# Design review: a minibinder against an Oceanirhabdus DUF3343 protein

The target was a DUF3343 domain-containing protein from Oceanirhabdus, or possibly one domain of it.

Target sequence: MINEVEYIVILASNNYASLLYKKLLGRKCKITFISAPRSIARSCKKAIKFYKRDLNIVKQEIKNNKLKSKGIYKIEIKNKKINYVLVG

Starting binder: GSGSSSDEEAFEAIVDRAFDQAEREFERYVAENGDSLSKEEIAREFARQKEDRFKREIRKYGSSSFARQAIRNFKDFFLILLPALLQ

Predicted structure:
């Protein structure tokens, strides 16, 4: 299996997260709508998980739709532990 | 001036709480009705039942393009959530 780096983006509101999700589906991105990890957001926040190949598309859609982002995080696995690294 | 950043943040928090409350209610609704309705029908019926309350909560704090967008996205939110809940 191809081991591809994954990212998550957290939006300022779940309304923004829903809108971004629909836009990224329209761009044919492979994405998952998830609850944001508790280590980086409150439990009521939704987030979108996506692959590195779509990072520029995600940034573009956020900018084009004037969405308010709380952050884009790279998902890293070190010593069988998951870490979230703020990248944008 | 009109439209301060603190008012916008308060409004976003209200929308988030309303969506979170509705999500928890939706989970129960799906559990109670999942065998008797199609997936799309479940999401649409739930949204219809809760739409008036959601509109009232949003209108307390603003009537703007964001508020109108939030109302339109309310139904779509549950369509997006439904696959995750049933998988």
């Amino acid at each position: 299996m191809i081991n591809e780096v994954e990212y998550i983006v957290i939006l300022a509101s779940n309304n923004y997260a829903s809108l971004l999700y629909k836009k990224l589906l329209g761009r044919k991105c492979k994405i998952t709508f998830i609850s944001a990890p508790r280590s980086i957001a409150r439990s009521c926040k939704k987030a979108i998980k996506f692959y590195k190949r779509d990072l520029n598309i995600v940034k573009q859609e956020i900018k084009n739709n004037k969405l308010k982002s709380k952050g884009i995080y790279k998902i890293e696995i070190k010593n069988k532990k998951i870490n979230y690294v703020l990248v944008g | 001036g009109s439209g301060s950043s603190s008012d916008e943040e308060a409004f976003e928090a209200i929308v988030d709480r309303a969506f979170d409350q509705a999500e928890r209610e939706f989970e129960r609704y799906v559990a109670e009705n999942g065998d008797s309705l199609s997936k799309e029908e479940i999401a649409r019926e739930f949204a219809r039942q809760k739409e008036d309350r959601f509109k009232r909560e949003i209108r307390k704090y603003g009537s703007s393009s964001f508020a109108r967008q939030a109302i339109r996205n309310f139904k779509d939110f549950f369509l997006i959530l439904l696959p995750a809940l049933l998988q």

All structures, and all judgments of a mutation's effect on binding, were computed rather than measured.

## Round 1

With Glu12Leu, Asp20Asn and Asn73Phe, the binder scored below the starting design, which remained the incumbent. On helix 1, Glu12 had formed a salt bridge with target Lys68, and Asp20 had touched target Cys44. On helix 3, Asn73 had hydrogen-bonded to target Asn15 and Lys22. The variant could not be placed reliably, perhaps because leucine and phenylalanine side chains cannot make those polar bonds.

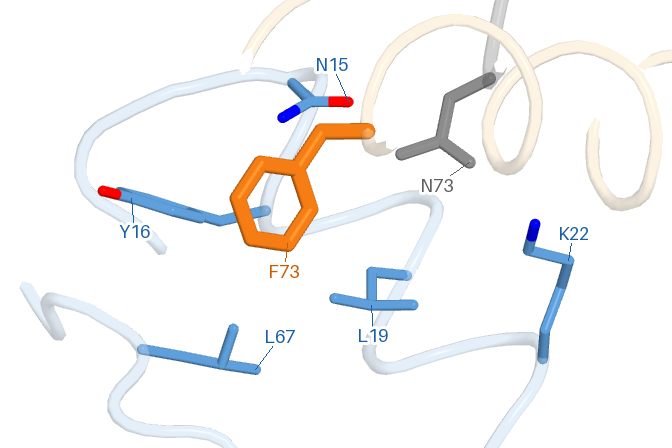
Asn73Phe laid onto the earlier pose near target Asn15 and Lys22, with the old side chain gray, the new orange and target residues blue. Only one of the repeated predictions is pictured each time, with dashes for its possible hydrogen bonds; some don't hold up in repeat predictions, and the text doesn't count them.

## Round 2

Glu12Asp, Asp16Leu and Ile80Tyr made a poorer predicted binder, with no dependable pose. Leucine could replace neither Asp16's salt bridge to target Lys45 nor its hydrogen bond to the target's Asn14 backbone. Tyrosine may also have crowded the space Ile80 had occupied against target Ser18, Tyr21, Lys22 and Phe33.

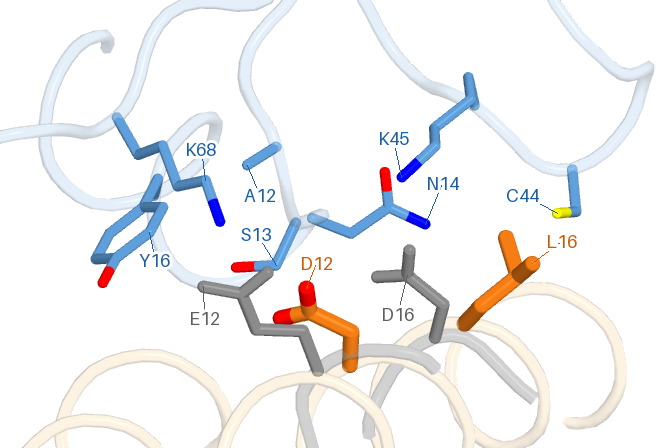
Asp16Leu and Glu12Asp laid onto the earlier pose, with target Asn14, Lys45 and Lys68.

## Round 3

Glu12Asp and Asp16Glu came out far ahead in the prediction, and this variant became the incumbent. The shorter Asp12 kept the salt bridge to target Lys68 and added packing and a hydrogen bond with target Tyr16. The longer Glu16 retained target Ser13 and Lys45 as partners but lost the backbone bond.

Binder Val15 and Phe19 now lay against target Asn15, and binder Asn73 bonded to its backbone, while binder Phe66 and Gln69 lost their hold on it. Keeping both charges while changing their reach may have seated helix 1 better.

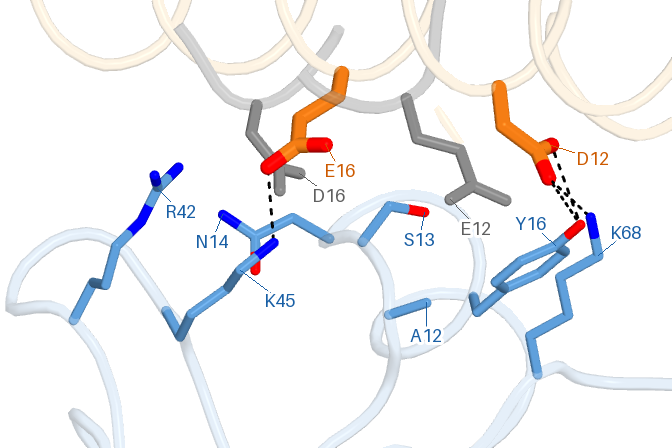
Asp16Glu and Glu12Asp beside target Ser13, Tyr16, Lys45 and Lys68.

## Round 4

With Ser36Arg, Arg59Gly and Ala84Gln, the modelled interface improved, and all three passed into the new incumbent. Positions 36 and 59 made no lasting target contact. On helix 3, Ala84 had only grazed target Phe33, whereas glutamine's longer, polar side chain hydrogen-bonded to target Tyr21. That made it the likeliest contributor, though it was not tested alone.

Binder Phe77 also gained contact with target Lys46, and binder Leu81 with target Ser18 and Tyr21, while binder Asp12 lost its salt bridge.

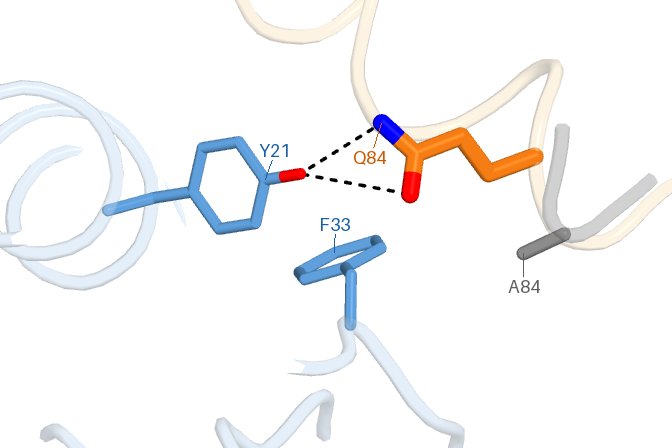
Ala84Gln with target Tyr21 and Phe33.

## Round 5

Glu8Gln on helix 1 and Ala47Gly on helix 2 scored below the incumbent. Neither original residue had steadily touched the target, and Gln8 only brushed target Tyr16. Binder Gln84 lost its bond to target Tyr21. Glycine may have loosened the helical fold, but local contacts did not explain the result.

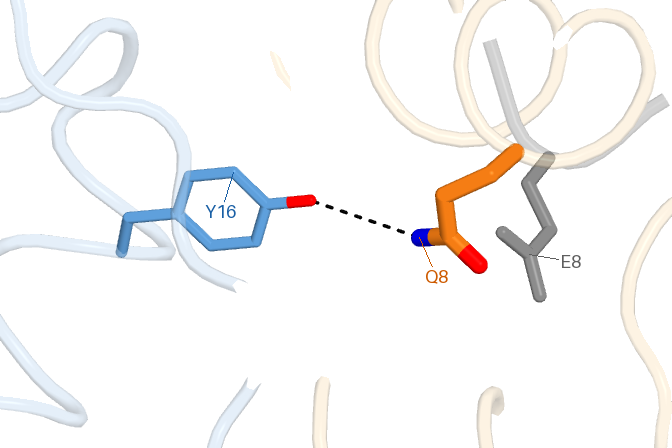
Glu8Gln near target Tyr16.

## Round 6

The variant carrying Glu9Arg, Asp20Gln and Asp76Leu was expected to be a much weaker binder. Leu76 still rested against target Lys22 but lacked the charge for aspartate's salt bridge. Binder Asn73 and Phe77, on the same helix, lost contacts with target Ser18. Arg9 stayed off the interface, and Gln20 scarcely reached target Cys44.

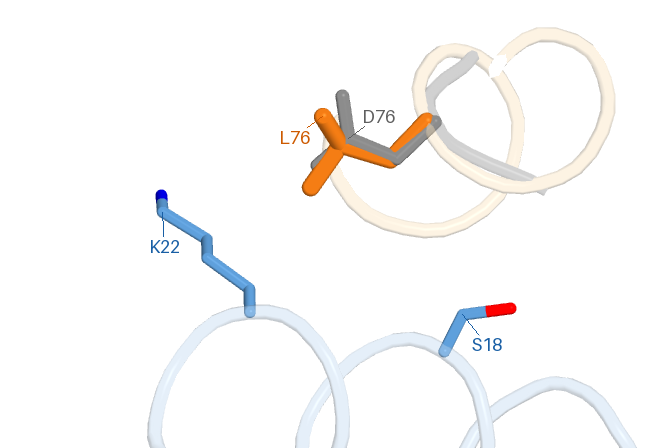
Asp76Leu with target Ser18 and Lys22.

## Round 7

Phe19Tyr, Leu82Phe and Leu85Phe came out far behind, without a reliable predicted complex. Phe19 had lain against target Asn14 and Asn15, and Leu85 against target Phe33, Ile34 and Lys46, with Leu82 at that patch's edge. The added hydroxyl or the bulkier rings may have fitted poorly.

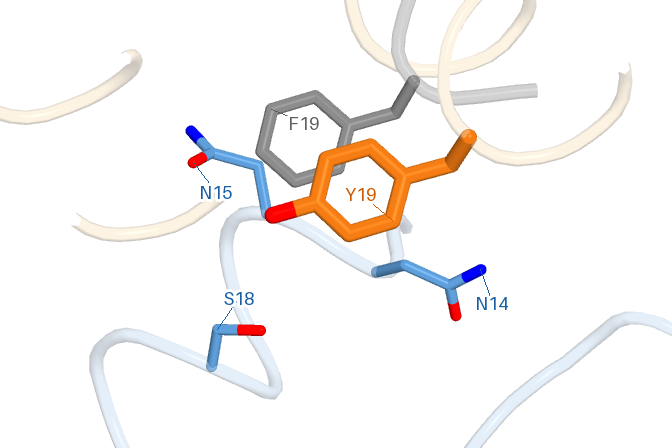
Phe19Tyr near target Asn14, Asn15 and Ser18.

## Round 8

Asp20Gln and Asp52Gly gave a poorer predicted binder. Neither position held a steady target contact before or after. Packing against target Ser18 and Tyr21 shifted from binder Leu81 to Ile80. Glycine in helix 2 might have disturbed the support for helix 3, but the cause remained unclear.

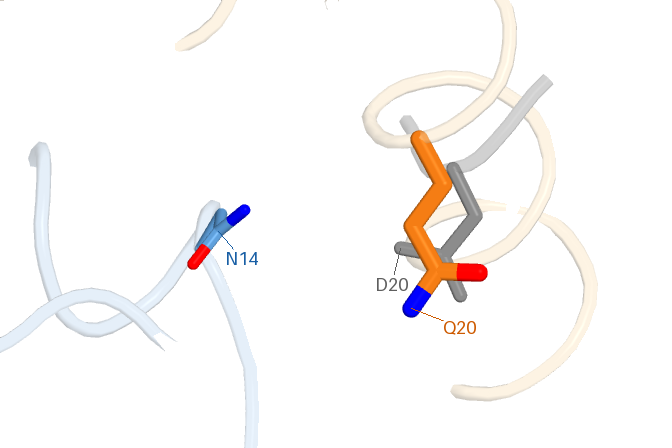
Asp20Gln with target Asn14.

## Round 9

With Asp20Gln and Asp76Leu, the modelled interface deteriorated, though less than in round 6, which had also included Glu9Arg. Gln20 gained contact with target Cys44, while Leu76 again touched target Lys22 without pairing with its charge. Hydrogen bonds to target Ser18 and Tyr21 disappeared too. The missing salt bridge was a plausible cause, but Asp20Gln was present both times.

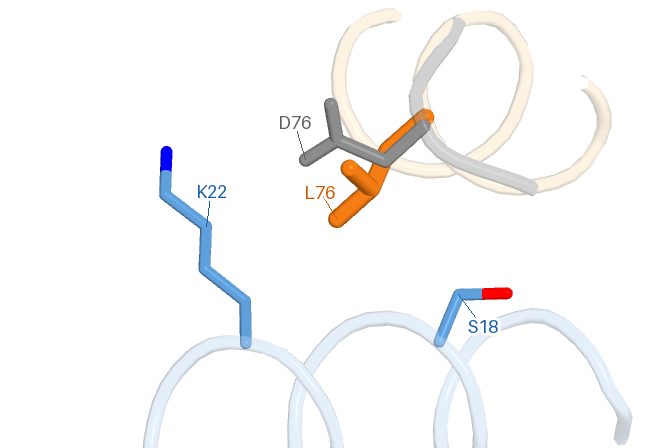
Asp76Leu beside target Ser18 and Lys22.

## Round 10

Asp12Trp, Phe77Val and Gln84Ile scored far below the incumbent and left the pose uncertain. Phe77 had nestled among target Asn14, Ser18, Phe33 and Lys46, a space valine was probably too small to fill. The other two mutations removed the groups that had hydrogen-bonded to target Tyr16 and Tyr21.

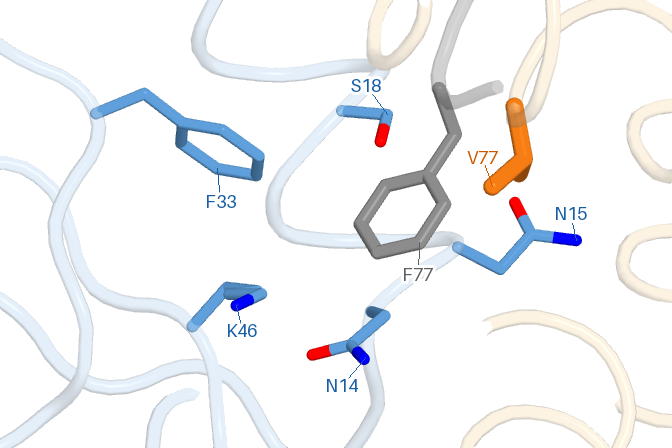
Phe77Val among target Asn14, Ser18, Phe33 and Lys46.

## Round 11

Ala70Met, Phe77Leu and Leu85Met produced a much poorer predicted binder that could not be placed with confidence. Ala70 had only skimmed target Asn15, but Phe77 and Leu85 had both covered target Phe33 and Lys46. All the replacements were hydrophobic, suggesting that shape mattered as well as nonpolar character.

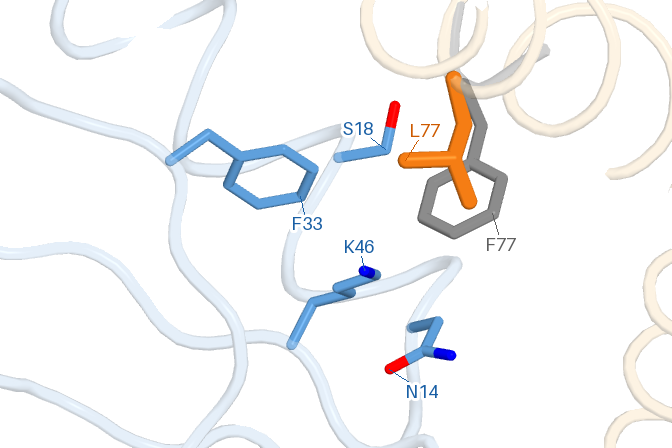
Phe77Leu with target Asn14, Ser18, Phe33 and Lys46.

## Round 12

Glu9Phe, Glu23Gly and Phe77Gln fell far behind in the prediction, with no trustworthy pose. Glu9 had lacked a steady partner, but Glu23 had made a hydrogen bond to target Asn14 and a salt bridge to target Lys46. Phe77's ring had touched the same two residues, so they probably lost support from both binder helices at once.

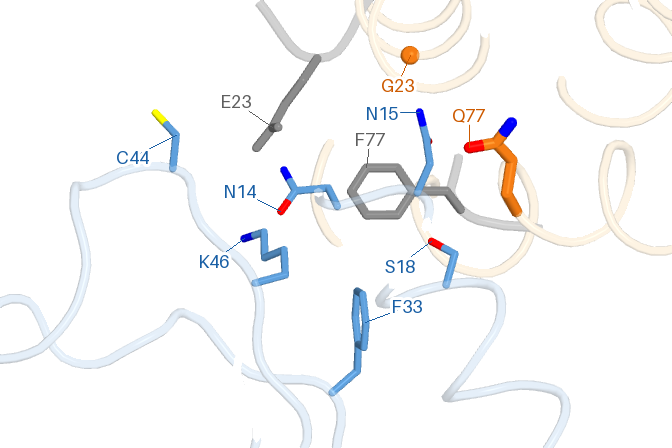
Phe77Gln and Glu23Gly near target Asn14, Phe33 and Lys46.

## Round 13

The Glu9Arg and Phe19Ile variant was expected to bind much more weakly, and its placement was unresolved. Of the two original residues, only Phe19 had steadily engaged the target. Branched isoleucine may have been a poor substitute for a flat ring against target Asn14 and Asn15.

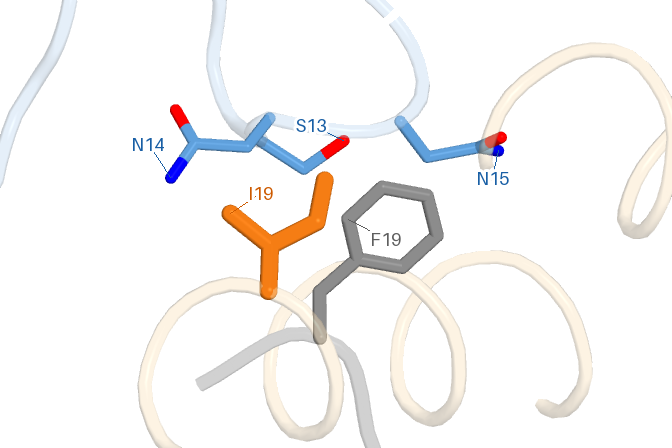
Phe19Ile laid onto the earlier pose, with target Ser13, Asn14 and Asn15.

## Round 14

Under Ala70Ile and Leu82Phe, the modelled interface deteriorated sharply. Ile70 reached target Tyr16, as did binder Phe66, while Phe82 lost leucine's faint contact with target Phe33 and Lys46. Binder Glu23 lost its salt bridge, and binder Val15 and Asn73 stopped packing against target Asn15. The extra bulk may have shifted the binder, trading established contacts for less useful ones.

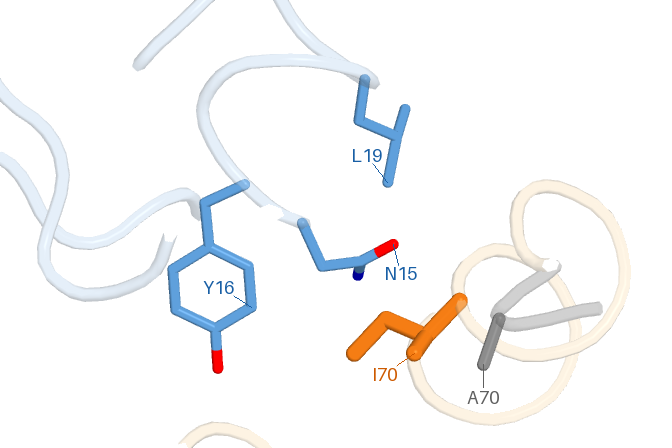
Ala70Ile beside target Asn15, Tyr16 and Leu19.

## Round 15

Glu16Asn, Asp20Lys and Leu85Tyr scored far below the incumbent, and no dependable complex emerged. Neutral asparagine could not keep Glu16's salt bridge to target Lys45. Although Asp20 had no steady partner, lysine there may have been repelled by the target's lysines. Tyrosine may have been too large for Leu85's place against target Phe33 and Ile34.

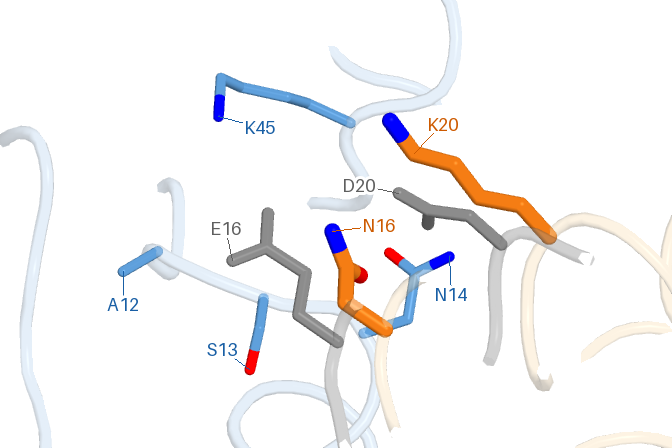
Glu16Asn and Asp20Lys near target Ser13, Asn14 and Lys45.

## Round 16

Glu9Tyr, Gln69Glu and Phe77Leu made a far poorer predicted binder with an uncertain pose. Position 9 had been off the interface, and glutamate put a charge where Gln69 had leaned on target Leu19. As in rounds 10 to 12, losing the Phe77 ring was a likely cause, though never an isolated one.

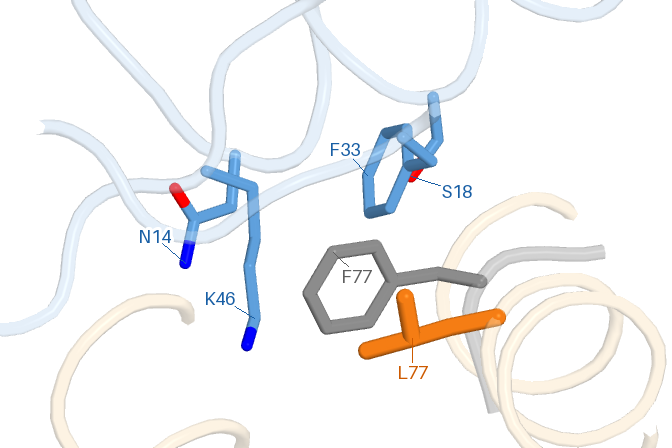
Phe77Leu among target Asn14, Ser18, Phe33 and Lys46.

## Round 17

Glu16Leu, Phe19Asn and Asn73Arg came out far behind, and the prediction offered no reliable pose. Asn73 had hydrogen-bonded to target Asn15 through both its side chain and backbone, a close fit that the long arginine probably could not reproduce. The variant also gave up the acid facing target Lys45 and the ring over target Asn14 and Asn15.

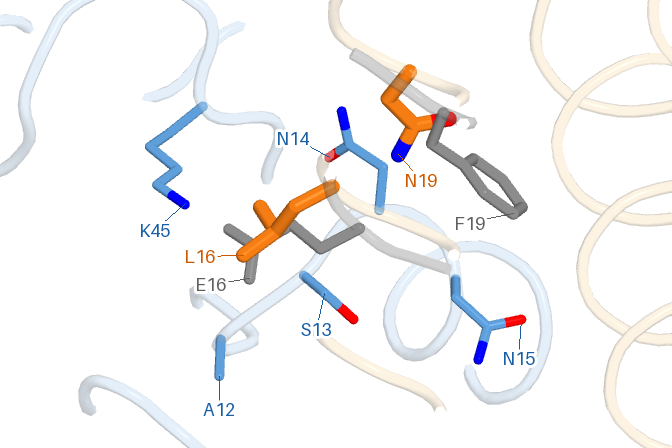
Glu16Leu and Phe19Asn laid onto the earlier pose, with target Asn14, Asn15 and Lys45.

## Round 18

With Asp76Tyr, Phe77Tyr and Leu85Ile, the design was expected to be a much weaker binder. Tyr77 and Ile85 kept their predecessors' partners, and Tyr77 added a hydrogen bond to target Asn14. Tyr76 lay against target Tyr21 and Lys22 but forfeited the salt bridge, and binder Asn73 lost its backbone bond to target Ser18. Those losses may have outweighed the added contacts.

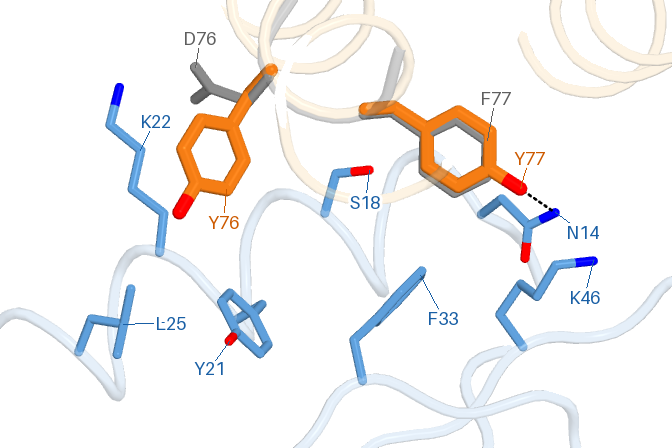
Phe77Tyr and Asp76Tyr with target Asn14, Tyr21, Lys22 and Phe33.

## Round 19

Glu8Leu and Glu9Arg scored about level with the incumbent, which was retained. Neither helix 1 position made a lasting target contact before or after, which may explain why so large a change in charge was tolerated in this pairing.

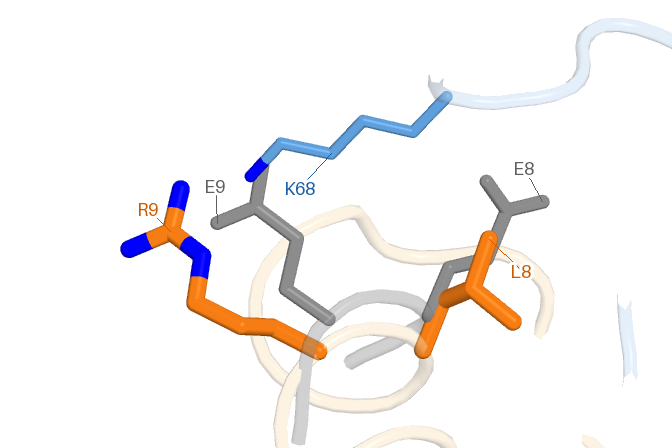
Glu9Arg and Glu8Leu with target Lys68.

## What the predictions favored

The best design came from round 4 and scored far above the start, with a confidently modelled interface. It carried Glu12Asp, Asp16Glu, Ser36Arg, Arg59Gly and Ala84Gln.

Final binder: GSGSSSDEEAFDAIVERAFDQAEREFERYVAENGDRLSKEEIAREFARQKEDRFKREIGKYGSSSFARQAIRNFKDFFLILLPQLLQ

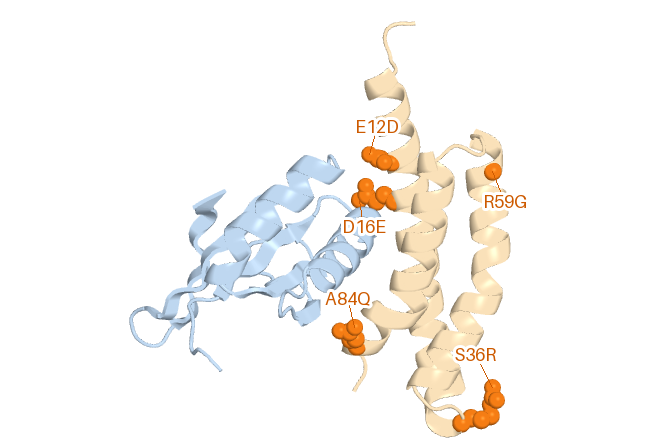
The final complex, with the target pale blue, the binder pale orange and side chains that differ from the start as orange spheres.

The predictions favored binder acids facing target lysines: Glu16 with Lys45, Glu23 with Lys46, and Asp76 with Lys22. Reach mattered too, since the largest gain came from pairing a short acid at position 12 with a long one at 16.

For packing, they favored phenylalanine at binder position 19, over target Asn14 and Asn15, and at 77, among target Asn14, Ser18, Phe33 and Lys46. Binder Leu81 and Leu85 completed the cover of target Phe33, while binder Val15 and Gln69 met target Asn15 and Leu19, respectively. Hydrogen bonds ran from binder Asp12 to target Tyr16, from the compact binder Asn73 to target Asn15 and Ser18, and from the longer binder Gln84 to target Tyr21.

Because every variant combined mutations, cautions about single positions remained inferences. The predictions argued against neutralizing the paired acids, replacing either phenylalanine even with tyrosine, adding bulk at binder positions 70, 73 or 82, reshaping Leu85, and placing glycine at 47 or 52.